# Side-chain swaps in a minibinder for an HK97 family phage prohead protease

Target, an HK97 family phage prohead protease from Rhodanobacteraceae (possibly one domain): MQNLSLKLAADPSAAGTFTGLASTPDLDRSRDVIPPSAWAATLDAWAARGGRIPLLYLHDQREPVGAITSARATAHGLEVEGAIAVNTPTGAIVYELAKLGSLSLSIGFVVPEGGAVRDPRTGVRTIHVVDLYEISLVPVADNPAAVVQSVKQFRECASIREFEAAAREALGLSARQAKTLAAVGWPALRRDGAEPRREDAPPSAAPTGPSNVEIRRALGLS

Starting binder: MRRRRRRRRISESEYREIKRKFLRKIEELLDRDDREPNDRELRRELLFAVRLYLIFVRAFEEQQ

Predicted starting complex, target first:
């Protein structure tokens, strides 16, 4: 099992330094694959700039918490070394969370035009070129697969029984409540068609769909 | 008047509890989507959850 978590240095004089794996070539949850060859151009561009890839907290550009000191593509993916700015308020907090094993690495990137190819038979998108702009520390999700995968189970159900099971897992519903949701949700989803929408059309820099601010407003969330 | 298929009526208390749990899940997905903007699967699942929620809300409102 390949470990995507970071490994902190044990030496107190090197407090906050780490090594880790920021990306793997495995098929991800969005059906994307980033092979090791996809990193060469972006790493060359960073080297040419002379700056360091920023280390952020939660992908928040206003929360720099350190820097990447080394990045290289290997057969395992994007291997990195970095340093958390442990003497800053946010960096100290992040460092304590990292010591508890509660943070993992995540990449912030875009795919340039022409940088990916989708197999129409499988839906798998192979990303041949990335434009990496940051690497973040994010919480290791105790159940990120459970949160995202349980909603994915709704979309991929083949029967009303599977839909009810997905509702119980994803929403924490009782068996009765899951039947109630399924009674209205299952027929409506099948009437609107089974083919998934392709929100990830061939390469485009423009985001699609409503913003999260718009979604919150529409649903009465803060 | 058109005959309707037999459908379970959703009680007010059942509606409120399902709605609460659904919105809690959507908030969790929104918070994560804010923090993981390049996770396209997360985005897809967020939008699906919103769609299913709206189907549920509409069904209850039409029942009234």
């Amino acid at each position: 099992m390949q470990n995507l978590s970071l490994k902190l240095a044990a030496d107190p004089s090197a407090a906050g330094t780490f090594t880790g794996l920021a990306s793997t070539p495995d098929l991800d949850r969005s059906r994307d694959v980033i092979p090791p060859s996809a990193w060469a151009a972006t790493l060359d561009a960073w080297a040419a700039r002379g700056g360091r890839i920023p280390l952020l907290y939660l992908h928040d550009q206003r929360e720099p918490v350190g820097a990447i000191t080394s990045a290289r593509a290997t057969a395992h993916g994007l291997e990195v070394e970095g340093a958390i700015a442990v003497n800053t308020p946010t960096g100290a907090i992040v460092y304590e969370l990292a010591k508890l094993g509660s943070l993992s690495l995540s990449i912030g990137f875009v795919v340039p035009e022409g940088g990916a190819v989708r197999d129409p038979r499988t839906g798998v998108r192979t990303i041949h070129v990335v434009d990496l702009y940051e690497i973040s520390l994010v919480p290791v999700a105790d159940n990120p697969a459970a949160v995202v995968q349980s909603v994915k189970q709704f979309r991929e159900c083949a029967s009303i029984r599977e839909f009810e099971a997905a509702a119980r897992e994803a929403l924490g519903l009782s068996a009765r409540q899951a039947k109630t949701l399924a009674a209205v949700g299952w027929p409506a989803l099948r009437r609107d068609g089974a083919e998934p929408r392709r929100e990830d059309a061939p390469p485009s820099a423009a985001p699609t769909g409503p913003s999260n601010v718009e979604i919150r407003r529409a649903l009465g969330l803060s | 008047m058109r005959r309707r298929r037999r459908r379970r009526r959703i009680s007010e208390s059942e509606y409120r509890e399902i709605k609460r749990k659904f919105l809690r899940k959507i908030e969790e997905l929104l918070d994560r989507d804010d923090r993981e903007p390049n996770d396209r699967e997360l985005r897809r699942e967020l939008l699906f959850a919103v769609r299913l929620y709206l189907i549920f809300v509409r069904a209850f409102e039409e029942q009234q």

Every structure and binding effect described here is computed, not measured.

## Arg40Tyr/Tyr53Leu

What does Arg40Tyr/Tyr53Leu do to the starting binder? Predicted binding is about the same, so the starting design remains the parent. Position 40 trades a salt bridge with the target's Asp32 for contact with its Ser204–Pro207 stretch. Leu53 meets the target's Leu219 as tyrosine did, so that contact seems not to need a ring.

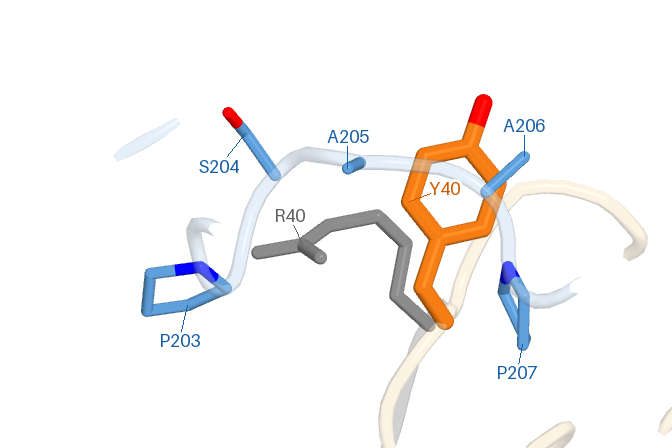
Arg40Tyr beside target residues Pro203 to Pro207, with the old side chain gray, the new one orange and the target's residues blue. Only one of the repeated predictions is pictured each time, with dashes for its possible hydrogen bonds; the text counts only contacts that most of the models share.

## Leu46Met/Arg51Tyr

How does Leu46Met/Arg51Tyr fare? This candidate is predicted to bind far worse, and no reliable bound arrangement emerges. In the parent's third helix, Leu46 rests against the target's Ile215 and Arg51 pairs with its Asp192. Tyrosine cannot supply that positive charge, a possible cause, though methionine may also contribute.

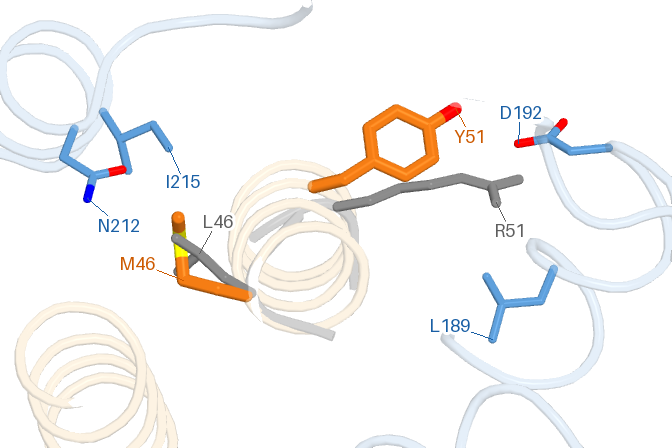
Arg51Tyr and Leu46Met overlaid on the parent's pose, with the target's Leu189, Asp192, Asn212 and Ile215.

## Arg40Gln/Arg51Val

And with Arg40Gln/Arg51Val? The modelled interaction gets much weaker. The binder repositions, with Gln40 near the target's Asp142 and Val51 against its Leu97, and both arginines' salt bridges are gone. Since Arg40 was replaced earlier at little apparent cost, losing Arg51 is the likelier cause.

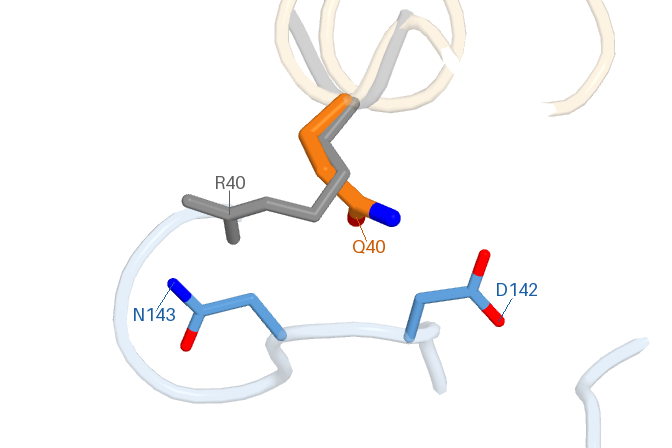
Arg40Gln with the target's Asp142 and Asn143.

## Arg8Glu/Leu46Ala

What comes of Arg8Glu/Leu46Ala? The candidate is expected to be a weaker binder. Glutamate removes a like-charge encounter with the target's Arg176, but also gives up the hydrogen bond to its Thr180 and finds no lasting partner. Ala46 appears too short to reach the target's Ile215. Either loss could matter.

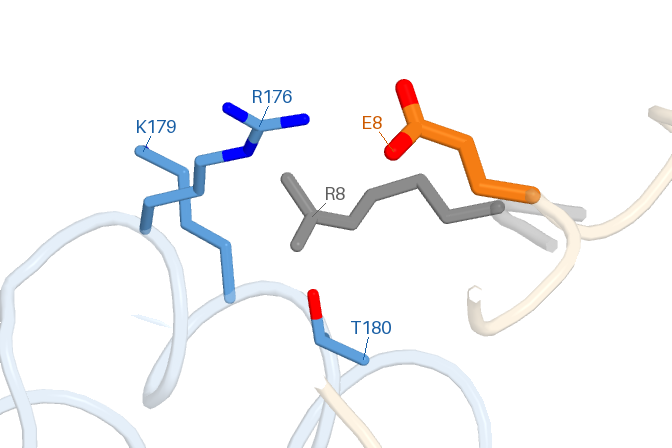
Arg8Glu with the target's Arg176, Lys179 and Thr180.

## Leu23Ala/Arg43His

Where does Leu23Ala/Arg43His lead? To a weaker modelled interaction. Leu23, in the second helix, lay against the target's Leu219 and Leu221, while alanine only grazes the latter. His43 loses arginine's hydrogen bonds to the target's Asn212 and Pro210 backbone, and the binder moves. Both sites may need a longer side chain.

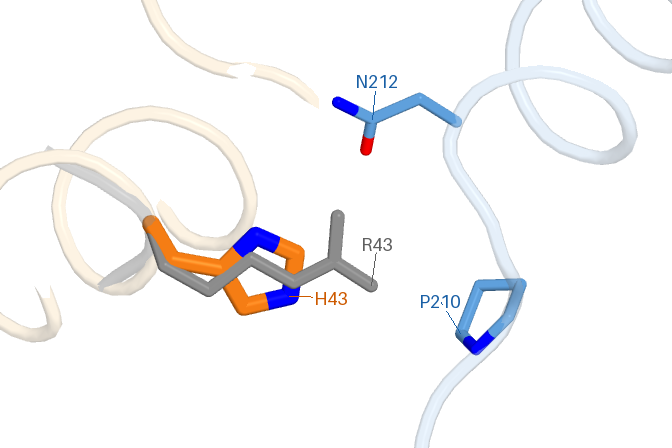
Arg43His with the target's Pro210 and Asn212.

## Glu28Gln/Glu45Asp

What happens with Glu28Gln/Glu45Asp? It is predicted to bind better and becomes the parent. The now uncharged position 28 moves from the target's Val147 to its Ala145 and Val148, a nonpolar patch that may prefer a neutral neighbour. Asp45, though shorter, keeps the salt bridge to the target's Arg155 and the hydrogen bond to its Lys152 backbone. The swaps' separate shares are unknown.

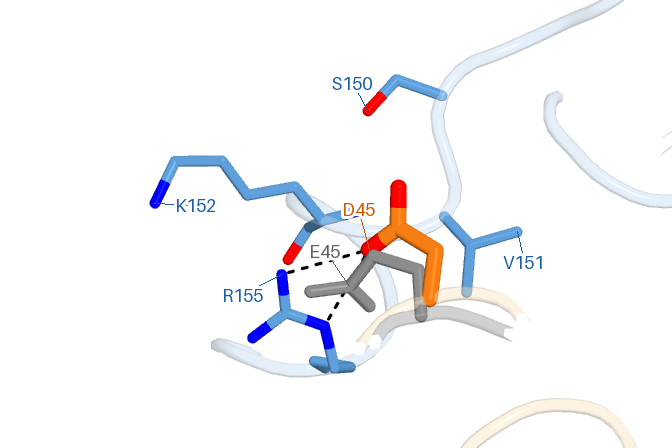
Glu45Asp with the target's Ser150, Val151, Lys152 and Arg155.

## Arg4Tyr/Arg8Phe

How does Arg4Tyr/Arg8Phe compare with this parent? It is expected to be a weaker binder. Position 4 makes no lasting contact either way. Phe8 leaves the like charge of the target's Arg176 and settles against its Thr180 and Val184, but the binder's Glu14 loses its hydrogen bond to that threonine. The ring may displace a useful polar contact.

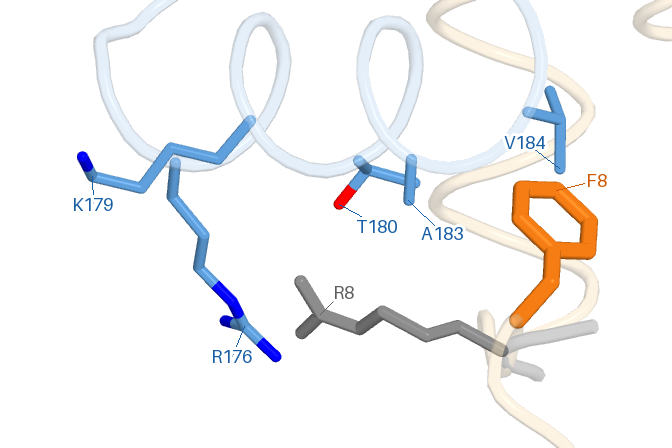
Arg8Phe with the target's Arg176, Lys179, Thr180, Ala183 and Val184.

## Arg6Asn/Asp33Ser

What is the effect of Arg6Asn/Asp33Ser? The modelled interaction hardly changes, and the parent stays. Position 6, in the first helix, remains clear of the target. Ser33 hydrogen-bonds to the target's Asn212 as aspartate did, suggesting that this contact needs a polar group but no charge.

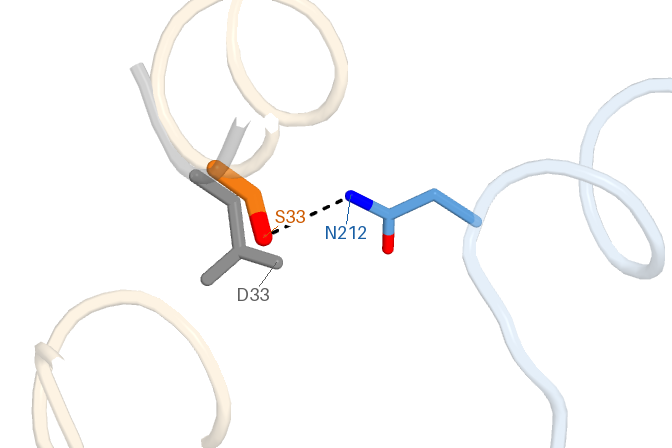
Arg6Asn's companion swap, Asp33Ser, with the target's Asn212.

## Arg35Ala/Ala49Leu

What about Arg35Ala/Ala49Leu? This candidate is expected to be a stronger binder, and both swaps are carried forward. Position 35 gives up a salt bridge to the target's Asp28 and contact with its Phe109, instead touching its Val138 and making a backbone hydrogen bond to its His59. Leu49 reaches the target's Val151 and Phe154, which alanine did not. Covering that hydrophobic surface is a plausible source of the gain.

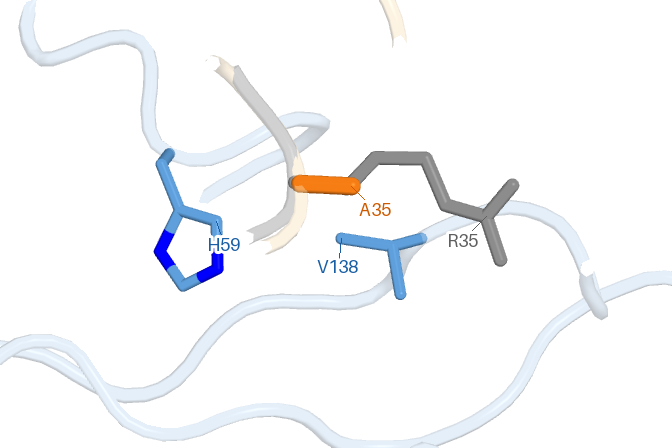
Arg35Ala with the target's His59 and Val138.

## Glu36Lys/Leu46Phe

How does Glu36Lys/Leu46Phe turn out? The modelled interaction gets weaker. Reversing the charge at loop position 36 removes a salt bridge with the target's Arg29. Phe46 meets the target's Ile215 more fully than leucine does in this parent, but any benefit seems too small to compensate.

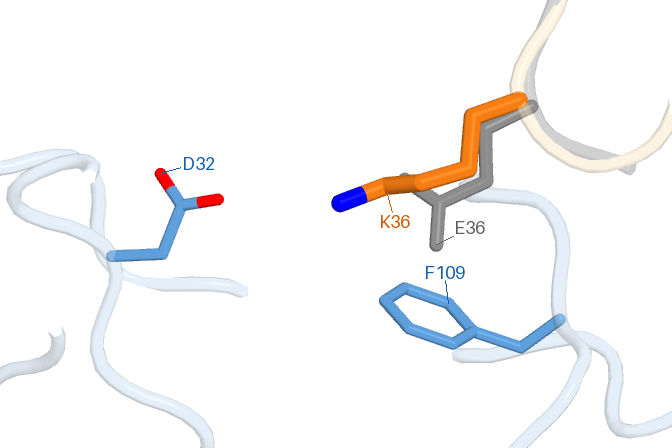
Glu36Lys with the target's Asp32 and Phe109.

## Glu27Asp/Arg44Lys

What follows from Glu27Asp/Arg44Lys? Predicted binding stays roughly level, and neither swap is kept. The shorter Asp27 only brushes the target's Leu221, where glutamate rested. Lys44 lies against the target's Arg155 just as arginine did, so the like-charge pairing persists.

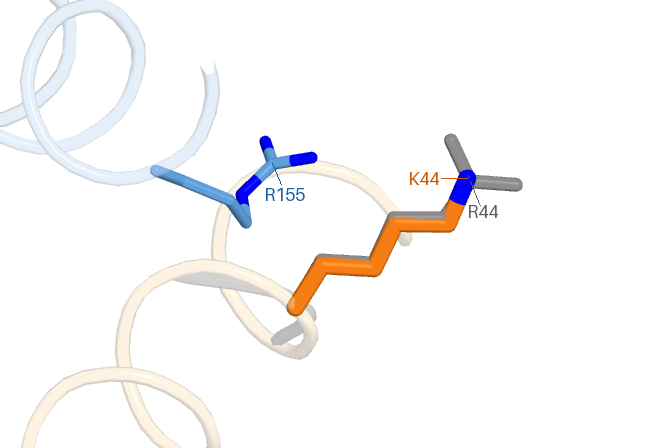
Arg44Lys with the target's Arg155.

## Asn38Leu/Phe48Asp

What does Asn38Leu/Phe48Asp bring? The candidate is predicted to bind worse. Loop position 38 leaves the target's Phe109 and merely skims its Val148 as the binder changes position. Phe48 lay against the target's Phe154, Arg155 and Leu189, whereas aspartate holds none of them. A small charged group is probably a poor match for this largely hydrophobic site.

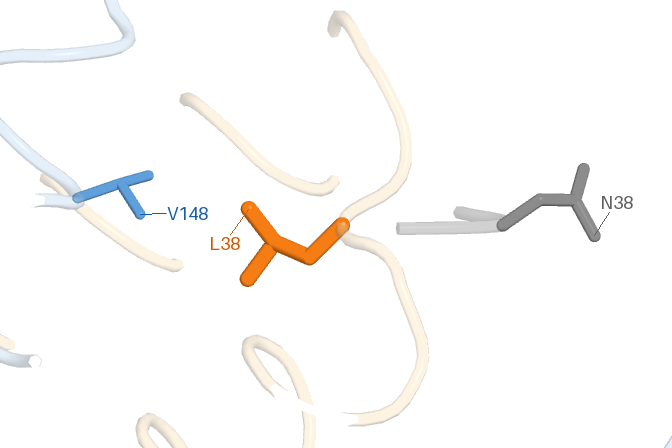
Asn38Leu with the target's Val148.

## Ile18Asn/Glu41Asp

And Ile18Asn/Glu41Asp? This is expected to be a much weaker binder. Ile18 fitted among the target's Leu173, Gln177 and Thr180, but asparagine keeps only Gln177, adding a hydrogen bond to it. Asp41 loses glutamate's salt bridges to the target's Lys152 and Arg155, and the binder sits differently. Lost nonpolar contact and shorter reach could both be responsible.

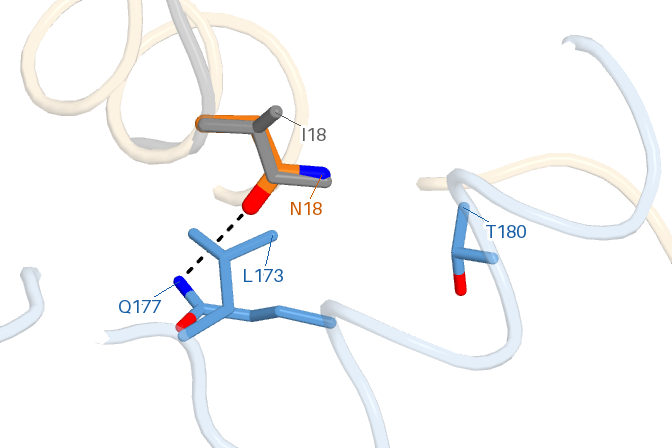
Ile18Asn with the target's Leu173, Gln177 and Thr180.

## Asn38Trp/Arg43Asn

How does the parent respond to Asn38Trp/Arg43Asn? The modelled interaction gets far weaker. Trp38 loses the target's Phe109 without finding a replacement, and Asn43 drops the hydrogen bonds to its Asn212 and Pro210 backbone. In the altered pose, the binder's Asp33 and Asp34 also let go of that Asn212. Both candidates that shorten Arg43 do worse, though each carries another swap.

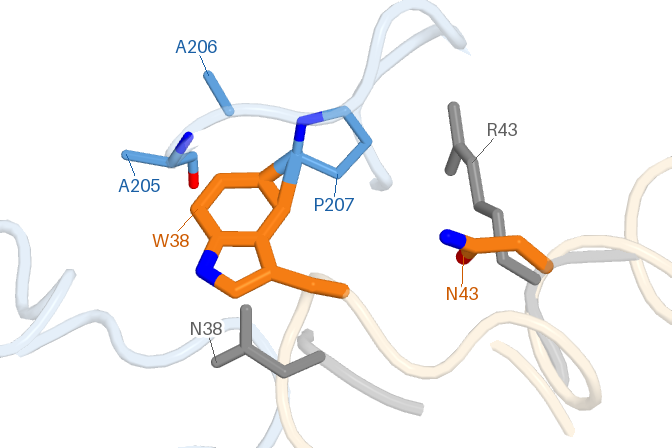
Asn38Trp and Arg43Asn with the target's Ala205, Ala206 and Pro207.

## Lys25Arg/Ala35Arg

What results from Lys25Arg/Ala35Arg? It is predicted to bind about as well as the parent, which stays. Arg25 keeps lysine's contacts with the target's Ala170 and Leu171 and adds its Val147. Arg35 forms a salt bridge to the target's Glu134 and hydrogen bonds to its Tyr133, while the binder's Pro37 and Asn38 lose contacts. That arginine can return without net cost hints that Leu49 drove the earlier gain.

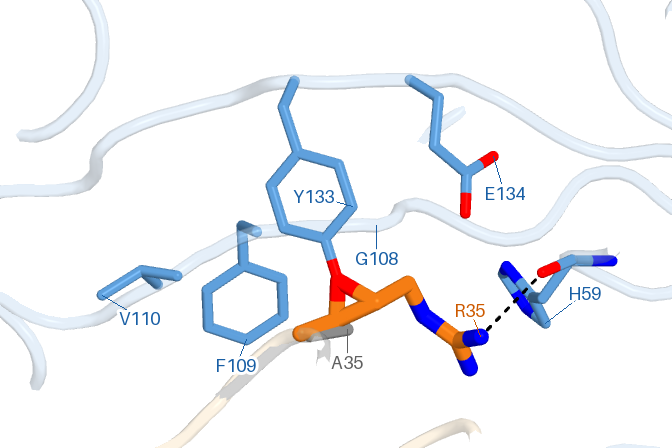
Ala35Arg with the target's His59, Phe109, Tyr133 and Glu134.

## Lys25Arg/Arg32Met

What does Lys25Arg/Arg32Met do? The modelled interaction gets stronger, and the candidate becomes the parent. In a changed pose, Arg25 again adds the target's Val147 and now forms a salt bridge with its Asp142. Met32 removes a like-charge encounter with the target's Arg29, keeps contact with its Pro144 and gains its Val148. Arg25 brought no net gain alongside Ala35Arg, so methionine, or the combination, probably makes the difference.

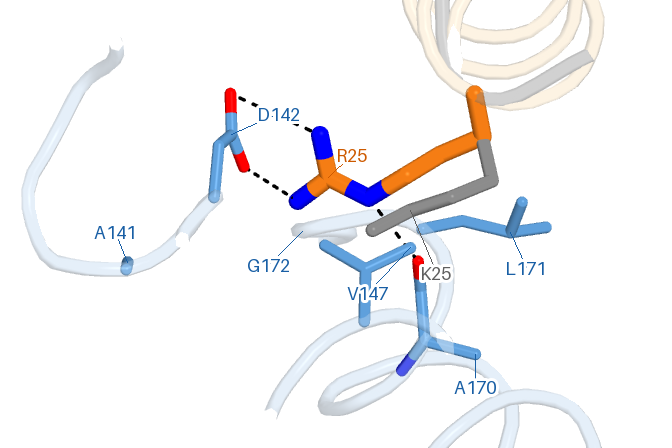
Lys25Arg with the target's Asp142, Val147, Ala170 and Leu171.

## The resulting design

The best design carries Lys25Arg/Glu28Gln/Arg32Met/Arg35Ala/Glu45Asp/Ala49Leu and is predicted to bind far better than the start, with a confidently modelled interface.

Final binder: MRRRRRRRRISESEYREIKRKFLRRIEQLLDMDDAEPNDRELRRDLLFLVRLYLIFVRAFEEQQ

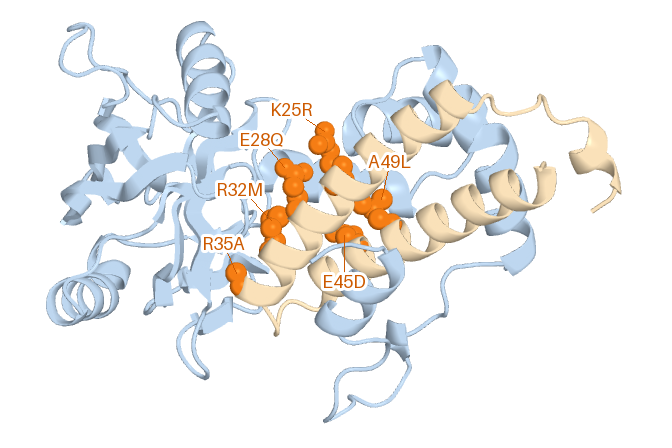
The final complex, with the target pale blue, the binder pale orange and the side chains that differ from the start as orange spheres.

## What does this target want from a binder?

The predictions favor hydrophobic faces on the binder's second and third helices. Phe48, Leu49 and Leu52 gather around the target's Phe154, Ile18 meets its Leu173, and Met32 covers its Pro144 and Val148. The binder's Leu23, Ile26 and Leu30 lie along the target's Ile215–Leu221 stretch, while Phe22 and Phe56 meet its Leu181, although of these only Leu23 is varied.

Around that core, the predictions favor polar side chains with suitable charge and reach: Arg51 for the target's Asp192, Arg43 for its Asn212 and Pro210 backbone, Glu41 and Asp45 for its Arg155, and possibly Arg25 for its Asp142. Binder positions 6, 27, 33, 35, 40, 44 and 53 appear more tolerant.

They argue against making binder positions 18 or 48 polar, trimming 23 or 46 to alanine, shortening 41 or 43, removing the charge at 51 or reversing it at 36, and putting glutamate or phenylalanine at 8 or large hydrophobic residues at 38. Because the swaps come in pairs, each of these single-position lessons is an inference.